# Substitutions in an antibody Fv against a cupin domain-containing protein

An arginine near the C terminus of the target, a cupin domain-containing protein, was the most distinctive residue of the site: two aspartates of the starting antibody Fv formed salt bridges with it. All structures here were computed, and every change in binding was predicted rather than measured.

Target: MHEVIHEGLVLARHIPASEAWGHDANSGLKFFSPDSDFIQVGSWAYPAGKELLAHSHNEAHRDVAWTQEVLYIRRGRLRARVYTPDDQLVTTLEAGEGDVLVLLRGGHGYDILEDGTQVLEIKNGPYLGPDVDRRRLA

Starting Fv: VH: EVQLQESGPSLVKPSQTLSLTCSVTGDSITSDGWSWIRKFPGNKLEYMGYIRSDEKTFYHPSLKSRISITRDTSKNQYYLQLNSVTTEDTATYYCARVKLDYWGQGTSVTVSS VL: DIVLTQSPATLSVTPGDSVSLSCRASQSIDLAVHWYQQKSHESPRLLIKYADIRFSGIPSRFSGSGSGTDFTLSINSVETEDFGMYFCQQAFKRPYTFGGGTKLEIK

The predicted pose of the binder on its target:
């Protein structure tokens, strides 16, 4: 797992497919997020016959101050640009099939590098519409 | 299609303020960021600064004491003010969307007595 | 400030030739270089963004490459409409800066 850090602030995490979906026989659940993240990211790798016990989540109030996003690269390849909260470019990441990107803070942009690239995007809501929820960067 | 057009004086006297307007059509100026760039004689380009969709501005450090970029949402226009001009400010001035994918035609400004 | 040095200053070619234009940054700018064409009495035209991504509507004879400090714009089989000035620009760190340009002219 690779973190993009700027002045102590974690802006993004890149979880390579080999790490997200690795075949470690002892690692049924992997967890990639500290408790303070608004979106908690984990992966499962279990054999047939494993039971995950049923449960409910209690209702709770949480303070969620900004949008975080998770991208799963189903296929293809993209580049992700990672910016500070002050819109300064920090670095570019490449992500391919099976990779997970977590965008925690600051700006980001993406370039699709292959035809047929498919990405699942998950982010906290509610969604406020494009003009309220985001601003465009350079 | 997004279109930008500069307007303003072609001649400004030294020590005066250069004021330029960029009129934007085909997009709302609140949905993007907007830049001013100038080209000096001799083909040297300078990124002067830009205004974000939330009106925060970023200026070239050498211009910060004399530059102002503002906008008027009701007119879908944004503006350049450059104070205390000298002959070294003689250039062609361009407005552009912050990504520099759409540019105005440019307006030639001469600073001379 | 990040300085971009373009070379050569002038490149004289015959239509149909293939050419490479160089842009060198004074420090790493990752992939954050853009390339522009400017013909006489026209505004700059974006050709390539982020080192190697061709902008919409740009002919496939234009391509970009490089990372870090060394970047190249390539034009395969130059056409008569390609003559003019070419600029690189870094979008990595404010203040954003341009190279001094390369003039592509007919031999």
């Amino acid at each position: 797992m690779h973190e993009v850090i700027h002045e102590g602030l974690v802006l993004a995490r890149h979880i390579p497919a080999s790490e997200a979906w690795g075949h470690d026989a002892n690692s049924g659940l992997k967890f990639f997020s500290p408790d303070s993240d608004f979106i908690q990211v984990g992966s499962w790798a279990y054999p047939a016959g494993k039971e995950l016990l049923a449960h409910s989540h209690n209702e709770a109030h949480r303070d969620v101050a900004w949008t975080q996003e998770v991208l799963y690269i189903r296929r293809g390849r993209l580049r992700a640009r990672v910016y500070t909260p002050d819109d300064q470019l920090v670095t570019t990441l490449e992500a391919g099939e099976g990779d997970v990107l977590v965008l925690l803070r600051g700006g980001h942009g993406y370039d699709i590098l292959e035809d047929g690239t498919q990405v699942l995007e998950i982010k906290n809501g509610p969604y406020l519409g494009p003009d309220v929820d985001r601003r465009r960067l350079a | 299609e997004v279109q930008l057009q500069e307007s303003g004086p072609s001649l400004v006297k030294p020590s005066q303020t250069l004021s330029l307007t960029c009129s934007v059509t085909g997009d709302s100026i609140t949905s993007d960021g907007w830049s001013w760039i100038r080209k000096f004689p001799g083909n040297k380009l300078e990124y002067m600064g830009y205004i974000r969709s939330d009106e925060k501005t970023f200026y070239h450090p050498s211009l910060k004491s004399r530059i102002s970029i503002t906008r008027d949402t009701s007119k879908n226009q944004y503006y350049l003010q450059l104070n205390s001009v000298t002959t070294e400010d003689t250039a062609t001035y361009y407005c552009a969307r912050v990504k520099l994918d759409y540019w105005g035609q440019g307006t030639s400004v001469t600073v001379s007595s | 400030d990040i300085v971009l040095t373009q070379s050569p200053a002038t490149l004289s070619v015959t239509p149909g030739d293939s050419v490479s234009l160089s842009c060198r940054a004074s420090q790493s700018i990752d992939l954050a270089v853009h390339w522009y064409q400017q013909k006489s009495h026209e505004s700059p035209r974006l050709l390539i963004k982020y080192a190697d991504i061709r902008f919409s509507g740009i002919p496939s004879r234009f391509s970009g490459s490089g990372s870090g400090t060394d970047f190249t714009l390539s034009i395969n089989s130059v056409e008569t409409e390609d003559f003019g000035m070419y600029f690189c620009q870094q979008a990595f760190k404010r203040p954003y800066t341009f190279g001094g340009g390369t003039k592509l002219e007919i031999k």

Binder residues are marked VH or VL and numbered sequentially along each chain, not by an antibody scheme; unmarked residues belong to the target. The arginine, R136, paired with VH D27 and VH D32. VH also reached the acidic loop residues D86 and D87, while VL lay across L89 and the strands bearing R79, R81, T92 and D111. Each mutant was compared with the parent sequence, the best design up to that point.

1. It would seem that V to F at VH position 98, with R to K at VL position 94, left predicted affinity far lower. In CDR-H3, valine had rested against A138, and phenylalanine touched L137 as well. In CDR-L3, lysine kept the arginine's hydrogen bond to the D86 backbone but lost the salt bridge. VL L31 also lost contact with T92. The bulky ring may have displaced the Fv, although its effect could not be separated from the lost ion pair.

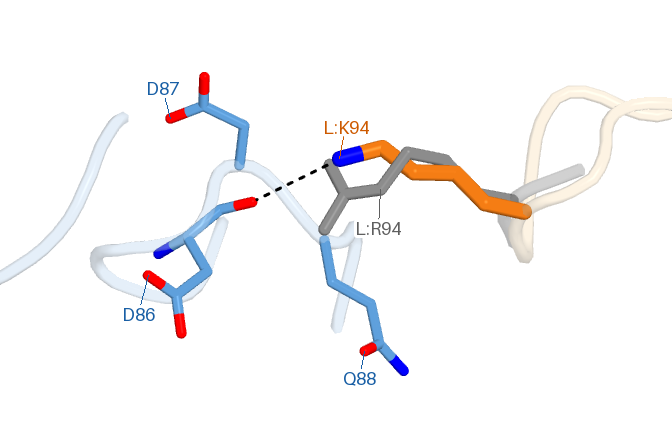
R to K at VL 94 beside target D86, D87 and Q88, with the old side chain gray, the new one orange and target residues blue. These views use one predicted model apiece and draw its polar contacts as dashes; only those that persist from model to model count as bonds in the text.

2. The substitutions F to V at VH position 58 and F to K at VL position 92 largely spared predicted affinity, and the parent sequence was retained. VH F58 had only grazed D86, and valine made no lasting contact. VL K92 lay against L89 as the ring had, and added a hydrogen bond to the V90 backbone, while VH K56 lost its salt bridge to D86. The lysine's methylene groups probably stood in for the ring.

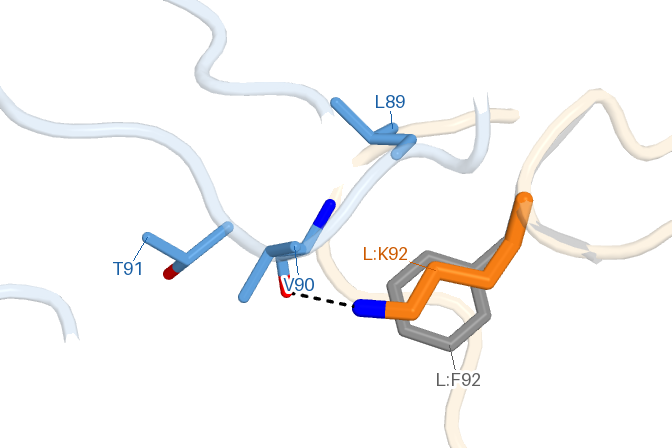
F to K at VL 92 beside target L89, V90 and T91.

3. R to D at VH position 52, F to N at VH position 58 and A to Y at VL position 32, when placed in the parent sequence, shifted modelled binding very unfavorably. VH R52 had formed a salt bridge with D87 and lain against R135, whereas VH F58 and VL A32 had only brushed D86 and L89, respectively. The mutant could not be placed reliably on the target, so repulsion from D87 and crowding by the tyrosine remained conjectures.

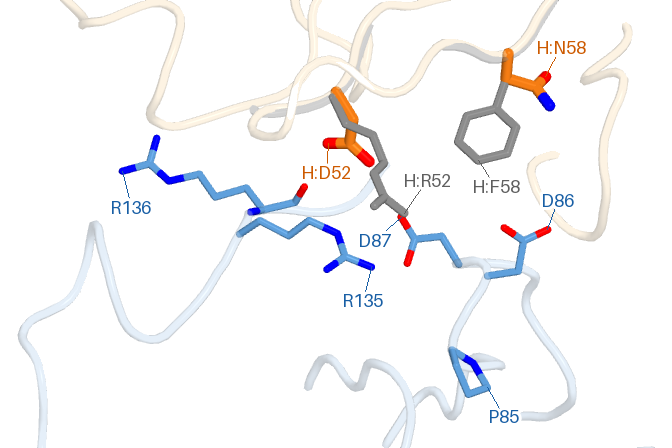
R to D at VH 52 and F to N at VH 58, laid onto the parent's pose near target D86, D87, R135 and R136.

4. S to R at VH position 31, G to P at VH position 33 and K to R at VL position 93 produced tighter predicted binding than the parent sequence and were carried forward. In CDR-H1, serine had made a backbone hydrogen bond with R136. Arginine instead contacted P130, D131 and R136, and its salt bridge to D131 apparently offset the like charge of R136. Proline met R136 where glycine had made no stable contact. VL R93 turned the lysine's glancing touch on Q88 into packing and a hydrogen bond, and also bonded to the L89 backbone.

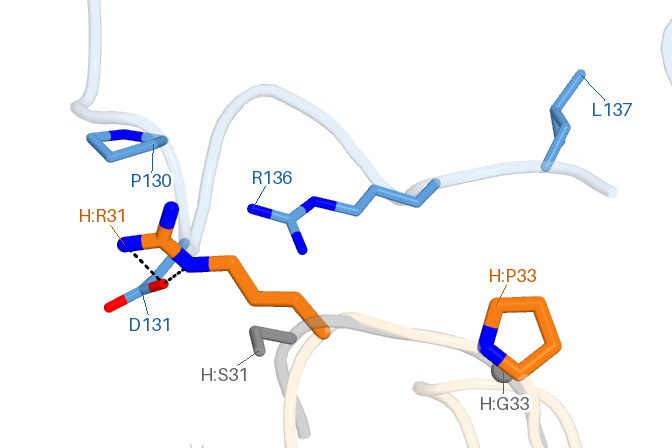
S to R at VH 31 and G to P at VH 33 beside target P130, D131, R136 and L137.

5. What D to N at VL position 30 and L to I at VL position 31 produced was weaker computed binding. The CDR-L1 aspartate had rested on T91 and hydrogen-bonded to both the backbone and side chain of T92; asparagine scarcely touched either threonine. Isoleucine kept the leucine's contacts with R79 and T92, so losing the carboxylate, a strong hydrogen-bond acceptor, seemed the likelier cause.

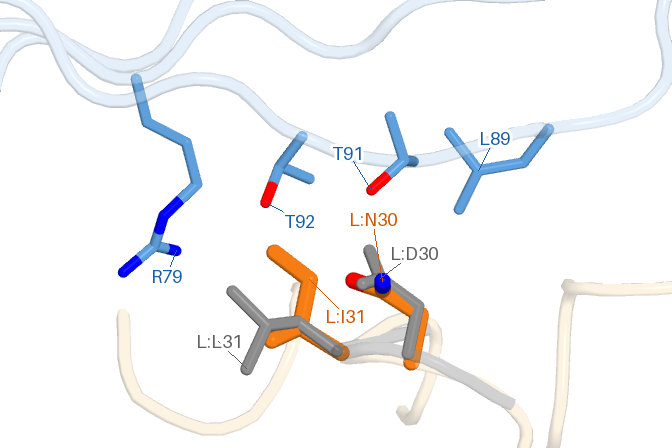
D to N at VL 30 and L to I at VL 31 beside target R79, L89, T91 and T92.

6. It would seem that T to P at VH position 57, with K to R at VH position 99, left predicted affinity higher, and both were kept. Neither residue at VH 57 engaged the target. VH K99 had grazed A138, whereas arginine sat near the like-charged R136, which was no longer close to VH R97. These contacts did not explain the gain, though proline may have stiffened CDR-H2.

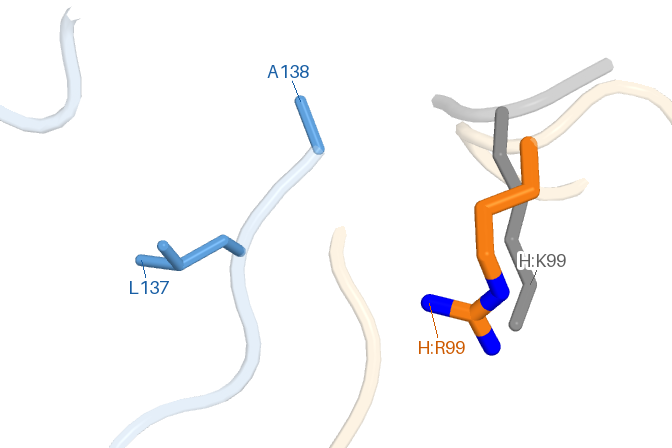
K to R at VH 99 beside target L137 and A138.

7. The substitutions Y to R at VH position 50 and D to R at VL position 30 severely compromised predicted affinity. VH R50 gave up the tyrosine's light touch on A138. VL R30 only skimmed V90 and T91, and both hydrogen bonds to T92 disappeared, consistent with a donor replacing an acceptor. Packing of VL L31 against T92 and of VL Y96 against A138 was also lost.

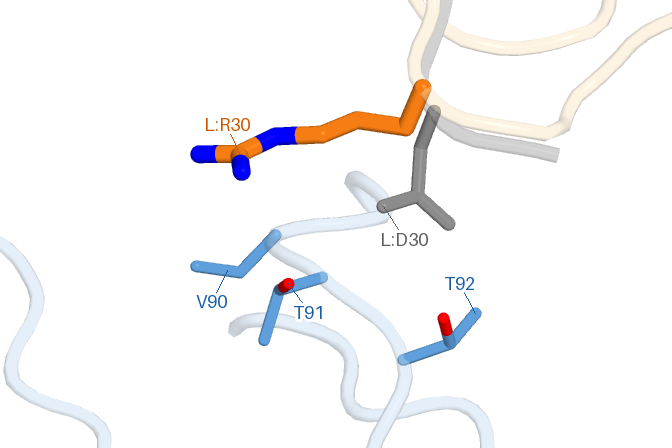
D to R at VL 30 beside target V90, T91 and T92.

8. D to Y at VL position 30 and L to F at VL position 31, when placed in the parent sequence, shifted computed binding sharply for the worse. Tyrosine brushed V90 and T91 without replacing the aspartate's bonds to T92. Phenylalanine retained the leucine's contact with R79 but not with T92. This stretch of strand appeared better suited to compact side chains than to a pair of rings.

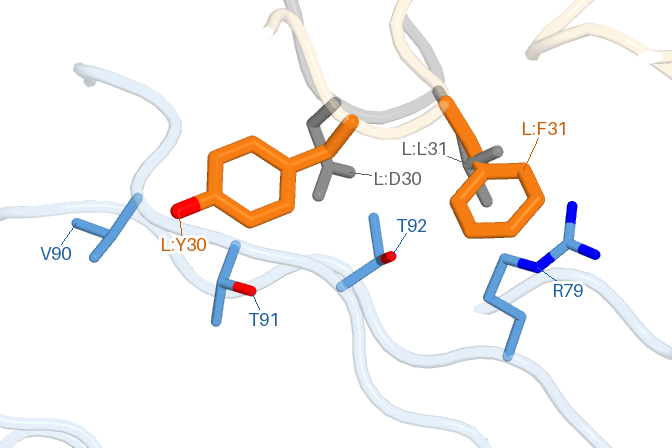
D to Y at VL 30 and L to F at VL 31 beside target R79, V90, T91 and T92.

9. S to T at VH position 53, L to V at VL position 31 and R to E at VL position 94 produced looser modelled binding than the parent sequence. Threonine, like serine, hardly met R135. The shorter valine reached R79 but no longer T92. Glutamate lost the arginine's hydrogen bond to the D86 backbone and was plausibly repelled by that acidic loop. Across the interface, VH R31 lost its salt bridge to D131.

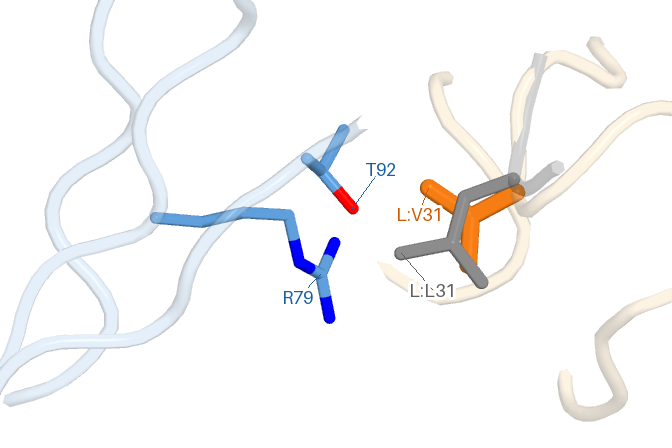
L to V at VL 31 beside target R79 and T92.

10. What Y to R at VH position 50 and Y to F at VL position 50 produced was weaker predicted binding. VH R50 again lacked the tyrosine's slight contact with A138. In CDR-L2, phenylalanine still lay against R81 but had no hydroxyl to hydrogen-bond with it. VL L31 and VL Y96 lost the same contacts as in mutant 7, suggesting that the shared VH substitution disturbed them.

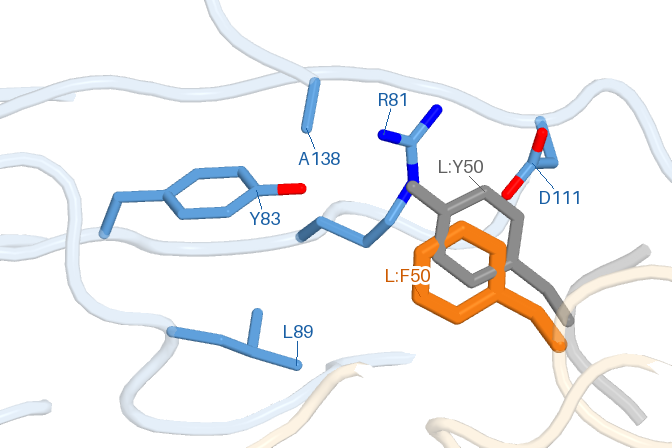
Y to F at VL 50 beside target R81, Y83, L89, D111 and A138.

11. It would seem that R to K at VH position 52, with D to N at VL position 30, left predicted affinity lower. Lysine kept the charge but lost both the salt bridge to D87 and the packing against R135. Asparagine this time hydrogen-bonded to T91 and T92, yet still lacked the aspartate's bond to the T92 backbone. Either conservative substitution could have been responsible.

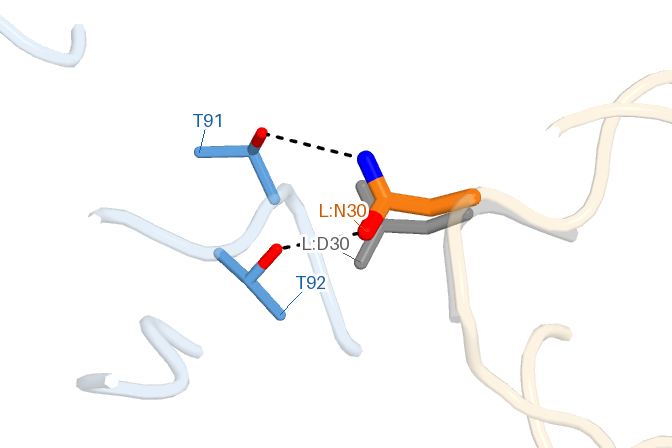
D to N at VL 30 beside target T91 and T92.

12. The substitutions F to L at VL position 92 and R to G at VL position 93 compromised computed affinity. Leucine preserved the contact with L89, but glycine gave up the arginine's packing against Q88 and its bond to the L89 backbone. CDR-L1 also lost packing against T91 and T92. Glycine may additionally have made CDR-L3 too flexible.

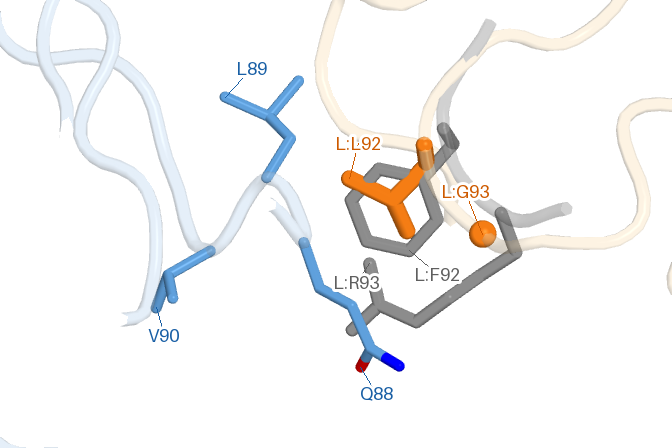
F to L at VL 92 and R to G at VL 93 beside target Q88, L89 and V90.

13. V to A at VH position 98 and I to L at VL position 53, when placed in the parent sequence, favorably shifted predicted binding and were carried forward. Alanine still contacted A138, and leucine still contacted D111. A138 gained VH P33 as a partner and lost VL Y96. The smaller alanine may have let the target's C terminus settle better, which would fit mutant 1, but neither substitution was tested alone.

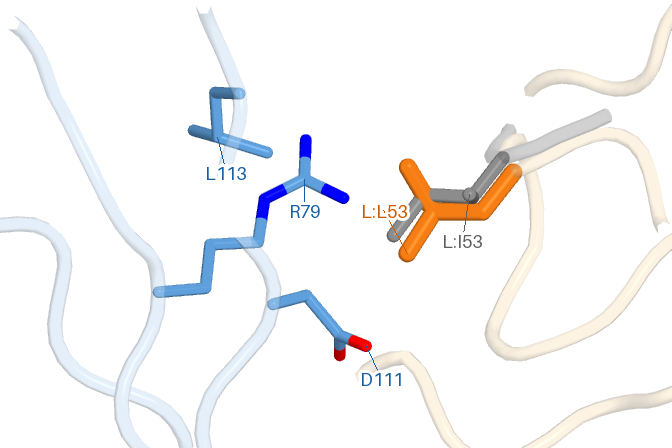
I to L at VL 53 beside target R79, D111 and L113.

14. R to K at VH position 99 and R to K at VL position 93 produced modelled binding about equivalent to that of the parent sequence, which was retained. VH K99 grazed A138 instead of sitting near R136. VL K93 lost the hydrogen bonds to Q88 and L89, while VL R94 gained one to the D87 backbone. Unless these reversions offset each other, the gains in mutants 4 and 6 probably owed more to their other substitutions.

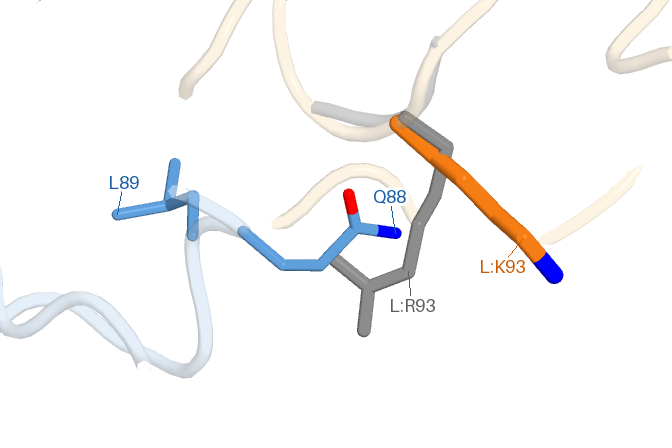
R to K at VL 93 beside target Q88 and L89.

The best design was mutant 13, which also carried the substitutions of mutants 4 and 6. It was predicted to bind far better than the starting Fv, and its interface was modelled with confidence.

Final Fv: VH: EVQLQESGPSLVKPSQTLSLTCSVTGDSITRDPWSWIRKFPGNKLEYMGYIRSDEKPFYHPSLKSRISITRDTSKNQYYLQLNSVTTEDTATYYCARARLDYWGQGTSVTVSS VL: DIVLTQSPATLSVTPGDSVSLSCRASQSIDLAVHWYQQKSHESPRLLIKYADLRFSGIPSRFSGSGSGTDFTLSINSVETEDFGMYFCQQAFRRPYTFGGGTKLEIK

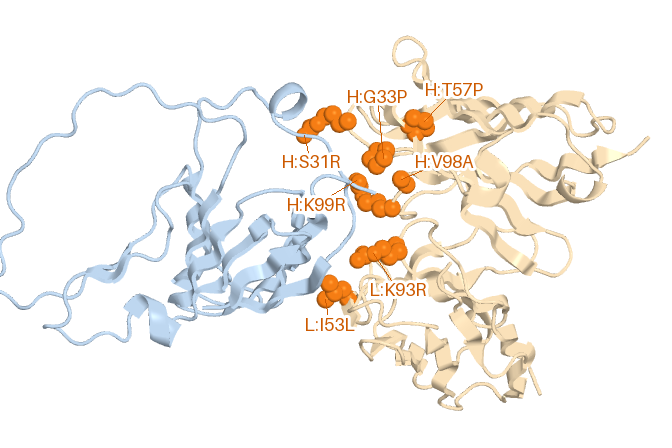
The final complex, with the target pale blue, the binder pale orange and side chains that differ from the start as orange spheres.

Around the target's C terminus, the predictions favored an aspartate at VH 32 for R136, an arginine at VH 31 reaching D131, and compact nonpolar residues, VH P33 and VH A98, against A138. The acidic loop was best served by arginines at VH 52 and VL 94. Along the strands, the favored design used VL D30 to accept hydrogen bonds from T92, VL L31 to span R79 and T92, VL Y50 to bond with R81, VL D52 to pair with R79 and VL L53 to cover D111. VL 92 appeared to need only enough hydrocarbon to meet L89, and lysines served about as well as arginines at VL 93 and VH 99.

Although substitutions were always tested in combination, the predictions disfavored designs that replaced VL D30, VL L31 or either arginine facing the acidic loop. They also disfavored those with a bulky ring at VH 98, arginine at VH 50, glycine at VL 93 or no hydroxyl at VL 50.